# A minibinder for a DUF559 domain protein

The target was a DUF559 domain-containing protein from Modestobacter.

Target sequence: MLDPRAQSRPESLTRYWLGTSDLPAPELQLPVTDRRGRVVAHGDLGYSRWKVLLEYEGRQHAEAGQFDRDIDRYSLMAAGGWLVLRFARRHLTGPWTVVNRTRGALLSQGWRPGQG

Starting binder sequence: GELSEEEREELLLEKEELEEELEELIKIFFRWMRKVGRLYSRLIEAKDEEKPDEKVIAKLEREIEETKKILNKIDDAFKAVFERLEEIEEELQ

Structure prediction before any mutation:
Amino acid sequence: MLDPRAQSRPESLTRYWLGTSDLPAPELQLPVTDRRGRVVAHGDLGYSRWKVLLEYEGRQHAEAGQFDRDIDRYSLMAAGGWLVLRFARRHLTGPWTVVNRTRGALLSQGWRPGQG
Amino acid sequence: GELSEEEREELLLEKEELEEELEELIKIFFRWMRKVGRLYSRLIEAKDEEKPDEKVIAKLEREIEETKKILNKIDDAFKAVFERLEEIEEELQ
Repeated sequence: MLDPRAQSRPESLTRYWLGTSDLPAPELQLPVTDRRGRVVAHGDLGYSRWKVLLEYEGRQHAEAGQFDRDIDRYSLMAAGGWLVLRFARRHLTGPWTVVNRTRGALLSQGWRPGQG
Repeated sequence: GELSEEEREELLLEKEELEEELEELIKIFFRWMRKVGRLYSRLIEAKDEEKPDEKVIAKLEREIEETKKILNKIDDAFKAVFERLEEIEEELQ
């Protein structure tokens, strides 16, 4: 079992908290598909069955060039029915915020407790 | 400054105490997480009935909110312990 004290990267902490929760295990490097099933992007962490994507928002995303690229990407994901959760580091150093918000997103996207 | 042997020993003792606290917080977190999971299952089942009972739903929603408050307190405690452990690790380098 991974030790949270050994996890220093935001993505690794997120995977640890979700992987030790009662939610489904998250997928890595998942295809983001449009409504016809075509891959239009890839996400780092999430749930393709329920179209939930989790992203860590670093300081670099506030820069103008990154902001413009993100607008197009998020619009494509939203048009495909994807719900994107964005987390800052402060949300990932404790176990509850990421699990609670991910549960809410999964429930809103049709996940039911016990589905795996 | 540079740590004396006495200061290093004190940090190592604090680290051990915090690691024990972290292990206990993890156990408590999983216990309360399982409880909130069961409450969500009951809530979804109650909402899926042909004629849902709003009093049962409201009661389950209140229990979930109370359980979330406890989980938030556990989260705050975990963050504090985790942050102090990171500080100690940096000082011991």

All structures and binding effects described here were predicted by computation, and none is an experimental finding.

## Around the target's Pro95 and Trp96

The first step, F78M, replaced a ring on the binder's helix 2 that lay against the target's Trp17 and Pro95. What it produced, by prediction, was far weaker binding. No reliable placement of the binder emerged. Flexible methionine probably could not reproduce the broad, flat face of the ring.

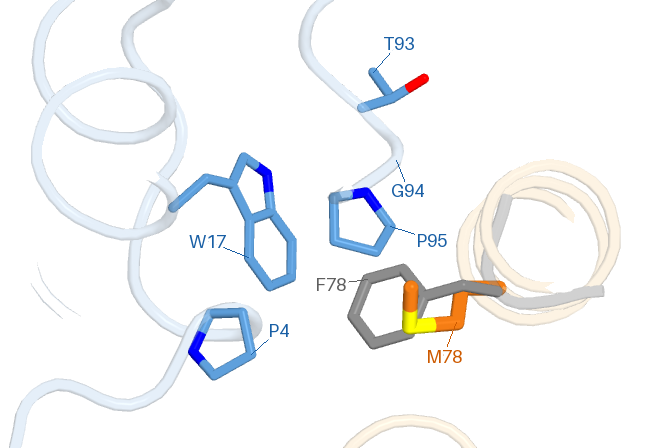
F78M, overlaid on the earlier pose near Trp17 and Pro95, with the old side chain gray, the new one orange and target residues blue. The close-ups each come from a single predicted structure, whose polar contacts are dashed; the text counts only contacts that most of the models share.

K68A shortened a lysine that rested on the target's Trp96. Incorporating it was predicted to leave affinity about the same, and it was not kept. Alanine still reached Trp96, suggesting that the long, charged side chain added little.

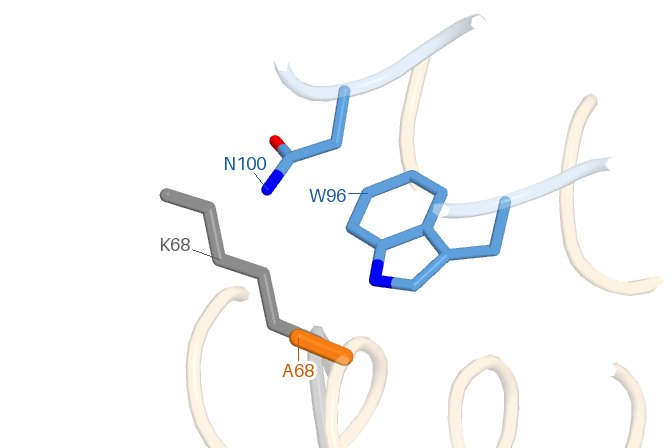
K68A beside the target's Trp96 and Asn100.

E19D/D75E altered two acidic residues. Glu19 formed a salt bridge with the target's Arg5, while Asp75 touched the target's Gly94 and Trp96 and hydrogen-bonded to the Trp96 backbone. The pair was predicted to be severely detrimental to binding. The model found no dependable pose. Both charges were preserved, so altered reach was a plausible cause, though neither mutation was tested alone.

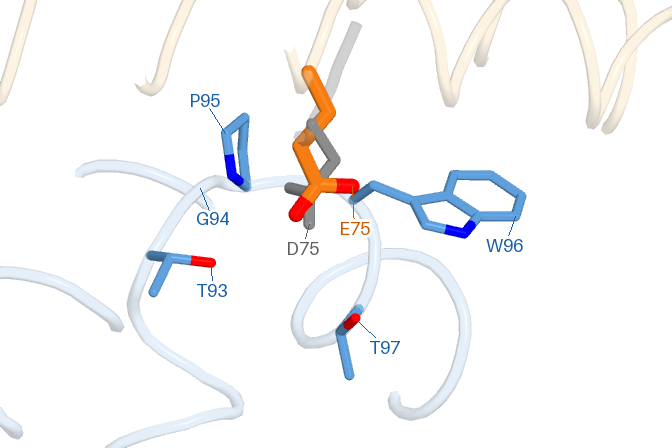
D75E beside the target's segment from Thr93 to Thr97.

## Helix 1 and the target's Arg5 patch

S41Y enlarged a serine adjoining the target's Pro113. For binding, the model judged it detrimental. Tyrosine kept that contact, but the binder's distant Ile26 lost the target's Pro4. The bulky ring may have shifted the helix.

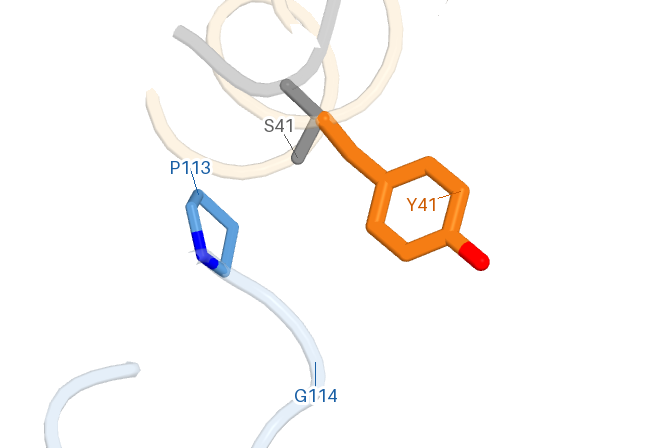
S41Y beside the target's Pro113 and Gly114.

F30K exchanged a ring touching the target's Thr20 for lysine. The predicted result was tighter binding, and this variant became the working design. Lysine still lay against Thr20, which the binder's Phe29 now also reached, while its Leu22 gained the target's Pro4. A flexible chain with a charged tip may have suited this polar spot better than a rigid ring.

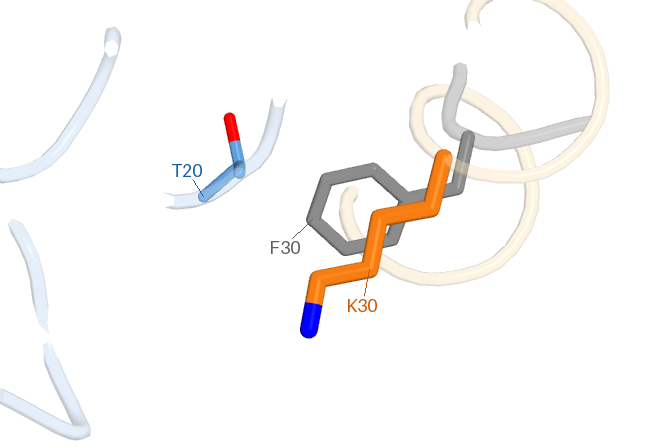
F30K beside the target's Thr20.

L85A/E86K changed a leucine lying on the target's Arg5 and a glutamate that grazed the target's Arg89. Incorporating both was not expected to alter affinity appreciably, and neither was kept. Alanine met the target's Pro4, lysine found no stable partner, and the binder's Glu19 lost its salt bridge. This edge of the interface appeared tolerant of rearrangement.

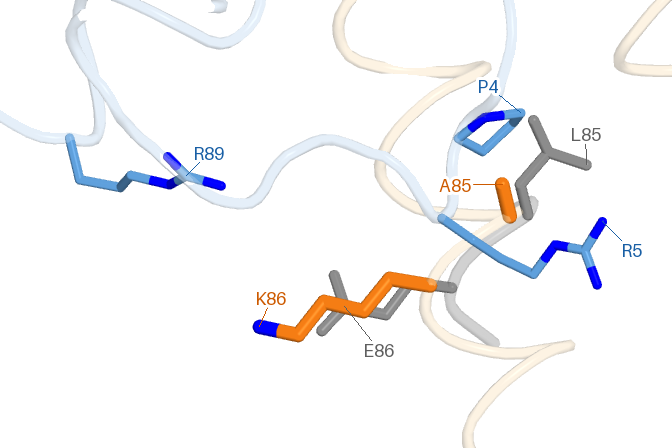
L85A/E86K near the target's Pro4, Arg5 and Arg89.

E19I removed the glutamate paired with the target's Arg5. Applied to the working design, it was predicted to be neutral for binding and was set aside. Isoleucine only brushed Arg5. Exposed salt bridges often contribute little because water competes for both charges, which may have been the case here.

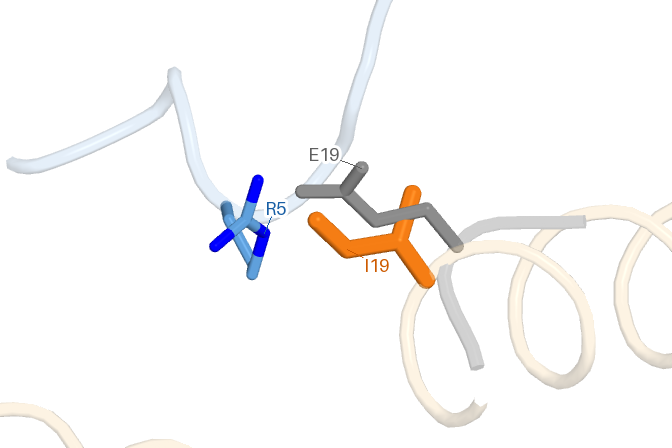
E19I beside the target's Arg5.

In N72A/E89Q, the binder gave up an asparagine touching the target's Trp96 and another glutamate paired with Arg5. For predicted binding, the pair was neutral, so the working design stood. Alanine kept only a marginal contact and glutamine had no steady one. Both original contacts seemed dispensable, although a new salt bridge from the binder's Glu86 to the target's Arg89 may have compensated.

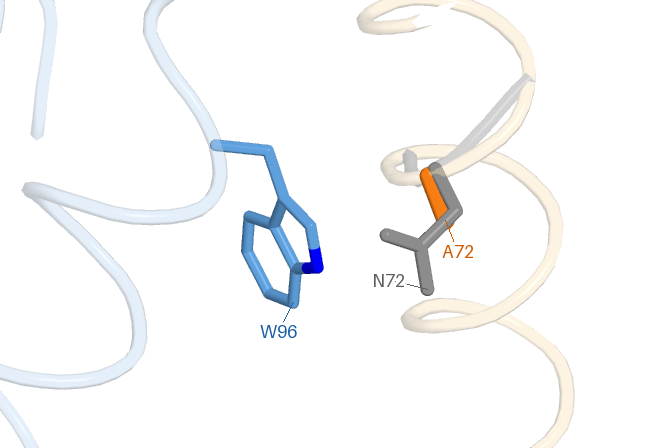
N72A beside the target's Trp96.

## Facing the target's Thr20 and Arg103

F29D put aspartate in place of a ring that contacted the target's Thr20, Pro95 and Trp96. What it produced in the model was much weaker binding. The complex could not be placed with confidence. A short, charged group would probably leave this largely nonpolar surface uncovered and be costly to bury.

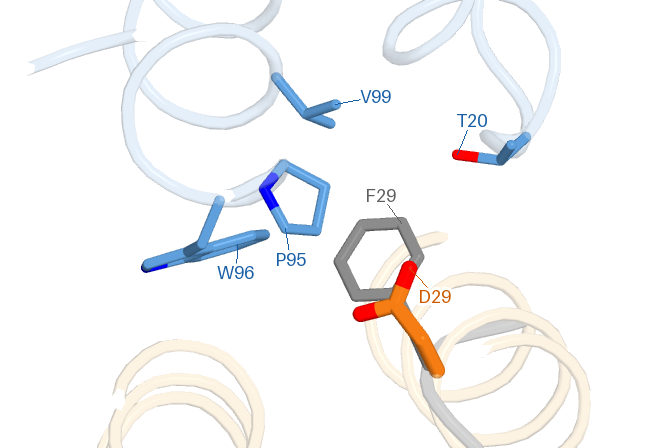
F29D, overlaid on the earlier pose near the target's Thr20, Pro95, Trp96 and Val99.

Y40P replaced a tyrosine lying across the target's Arg103 and Leu107. Incorporating it was predicted to reduce affinity. Proline made no lasting contact, and the binder's Ser41 and Ile44 both lost the target's Pro113. Removal of the ring and distortion of the helix by proline could each have contributed.

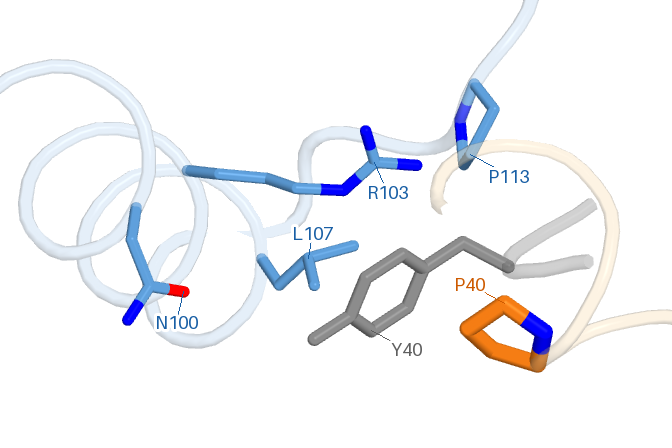
Y40P near the target's Arg103, Leu107 and Pro113.

K30A trimmed the lysine that touched the target's Thr20. Applied to this binder, it was predicted to be detrimental to binding. Alanine had no steady target contact, so lysine's earlier advantage probably involved its reach as well as the removal of phenylalanine.

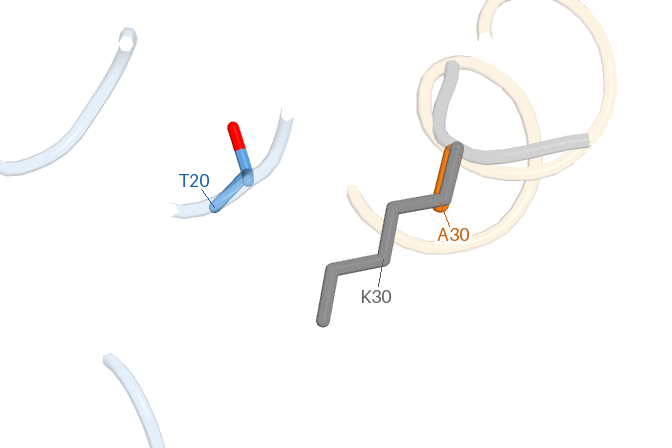
K30A beside the target's Thr20.

K30L/K68Y replaced the lysines resting on the target's Thr20 and Trp96, respectively. For binding, the combination was computed to be strongly detrimental. Both new residues kept those partners, but the binder's Phe29 lost Thr20, its Asn72 lost Trp96 and its Phe78 lost Gly94. The larger or more hydrophobic groups may have disturbed the fit, although the blame could not be divided.

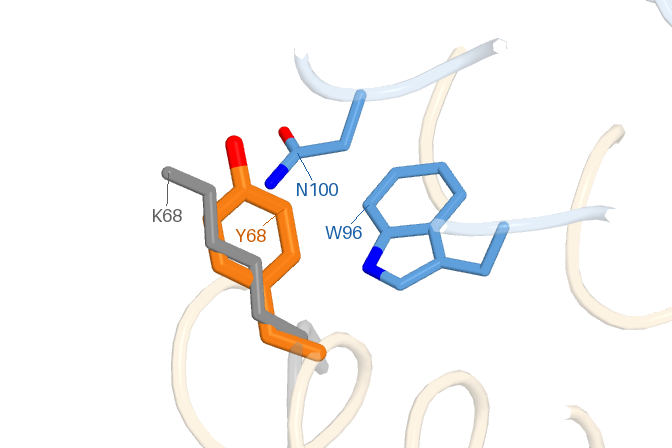
K68Y beside the target's Trp96 and Asn100.

M33T shortened a methionine that contacted the target's Ser21, Trp96 and Val99. The model returned tighter binding, and the mutation joined F30K in the working design. Threonine retained only Ser21, while the binder's Phe29 gained Val99. The smaller residue may have let that neighboring ring settle more fully against the target.

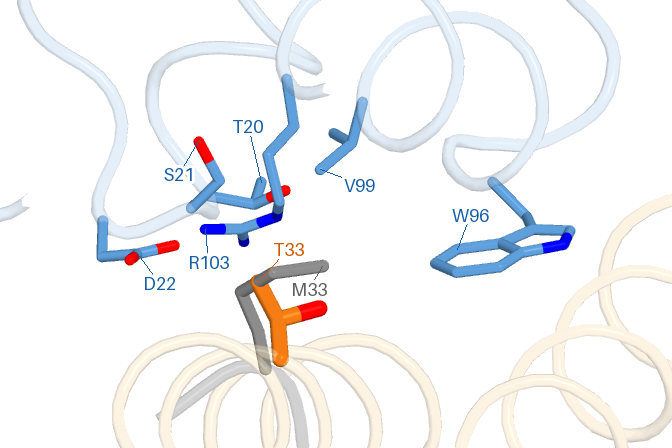
M33T among the target's Ser21, Asp22, Trp96, Val99 and Arg103.

## Helix 2 and the surface around the target's Trp96

F78Y/L85Q added a hydroxyl to the ring touching the target's Trp17, Gly94 and Pro95, and replaced the leucine on its Arg5. Incorporating the pair left predicted affinity essentially unchanged, and it was not adopted. Tyrosine preserved the ring's contacts and hydrogen-bonded to Arg5, while glutamine skimmed the target's Asp3. Set beside F78M, this suggested that an aromatic ring was what mattered at position 78.

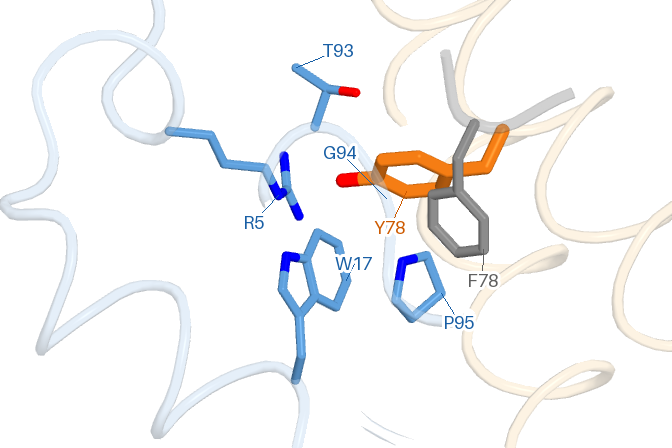
F78Y near the target's Arg5, Trp17, Gly94 and Pro95.

K68D/L71G changed two residues that both leaned on the target's Trp96. Together they were predicted to be beneficial for binding, and both entered the working design. Aspartate hydrogen-bonded to the target's Trp96 and Asn100, whereas glycine made hardly any contact. The binder's Trp32 now reached Trp96, and its Thr33 hydrogen-bonded to the target's Asp22. The new bonds or the room left by leucine might have helped, but the mutations were not separated.

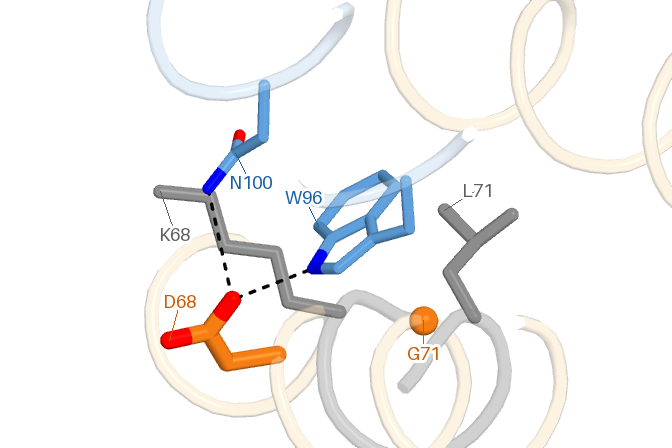
K68D/L71G beside the target's Trp96 and Asn100.

D68Y then replaced the aspartate bonded to the target's Trp96 and Asn100. For binding, it was neutral in the model, and aspartate stayed. Tyrosine lay against both residues without the hydrogen bonds, implying that those bonds were replaceable. Tyrosine was therefore tolerated here, though the surroundings had changed since K30L/K68Y.

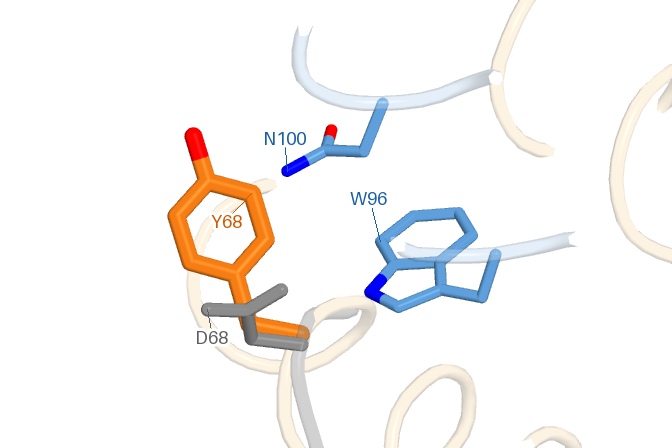
D68Y beside the target's Trp96 and Asn100.

T67F/D75M replaced a threonine touching the target's Trp96 and the aspartate that by now hydrogen-bonded to the backbone of Trp96 and Thr97 and to the Thr97 side chain. What followed was far weaker predicted binding. Phenylalanine scarcely reached Trp96, methionine touched it without those bonds, and the binder's Asp68 lost its own bond to Trp96. Asp75 had probably capped the start of a target helix, where backbone NH groups need acceptors. That would also fit E19D/D75E, but neither step isolated position 75.

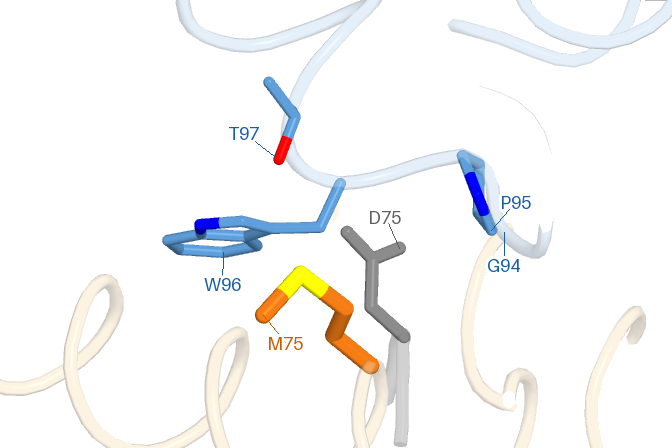
D75M beside the target's Gly94, Pro95, Trp96 and Thr97.

On helix 1, F29K replaced the ring that now spanned the target's Thr20, Ser21, Pro95, Trp96 and Val99. Incorporating it was expected to reduce affinity. Lysine touched Pro95 and hydrogen-bonded to Thr20 and to the backbone of Trp17 and Thr20, but the binder's Thr33 lost its bonds to the target's Asp22 and Arg103. As with F29D, a charged residue apparently could not replace the ring's nonpolar coverage.

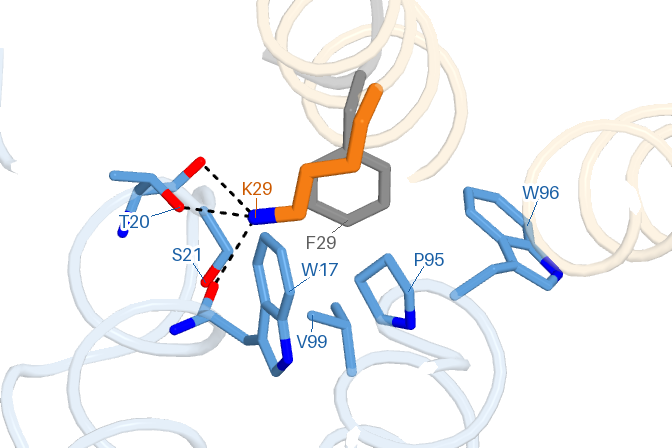
F29K among the target's Trp17, Thr20, Pro95, Trp96 and Val99.

## The interface as a whole

The best design carried F30K/M33T/K68D/L71G. It was predicted to bind far better than the starting binder, with a confidently modelled interface.

Final binder sequence: GELSEEEREELLLEKEELEEELEELIKIFKRWTRKVGRLYSRLIEAKDEEKPDEKVIAKLEREIEETDKIGNKIDDAFKAVFERLEEIEEELQ

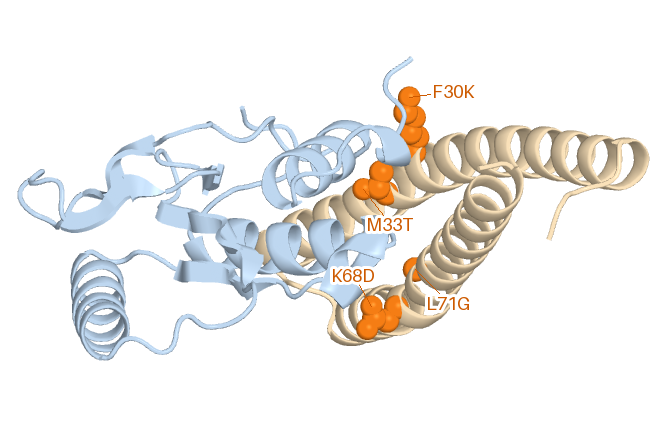
The final complex, with the target pale blue, the binder pale orange and side chains that differ from the start shown as orange spheres.

The predictions favored aromatic rings at binder positions 29 and 78, covering the target's nonpolar surface around Trp17, Pro95, Trp96 and Val99. They also favored keeping Asp75 against the backbone of the target's Trp96 and Thr97, though that evidence came from paired mutations, and Tyr40 across its Arg103 and Leu107.

Beside the ring at position 29, the model preferred a long, polar lysine at 30 and a small threonine at 33. Asp68 and Gly71 were favored as a pair, although position 68 accepted several kinds of side chain. Individual salt bridges to the target's Arg5 appeared optional.

The predictions argued against charge at position 29, truncation at 30, proline at 40, a bulky ring at 41 and methionine at 78. Added hydrogen bonds did not raise predicted affinity when they came at the cost of a well-fitted ring.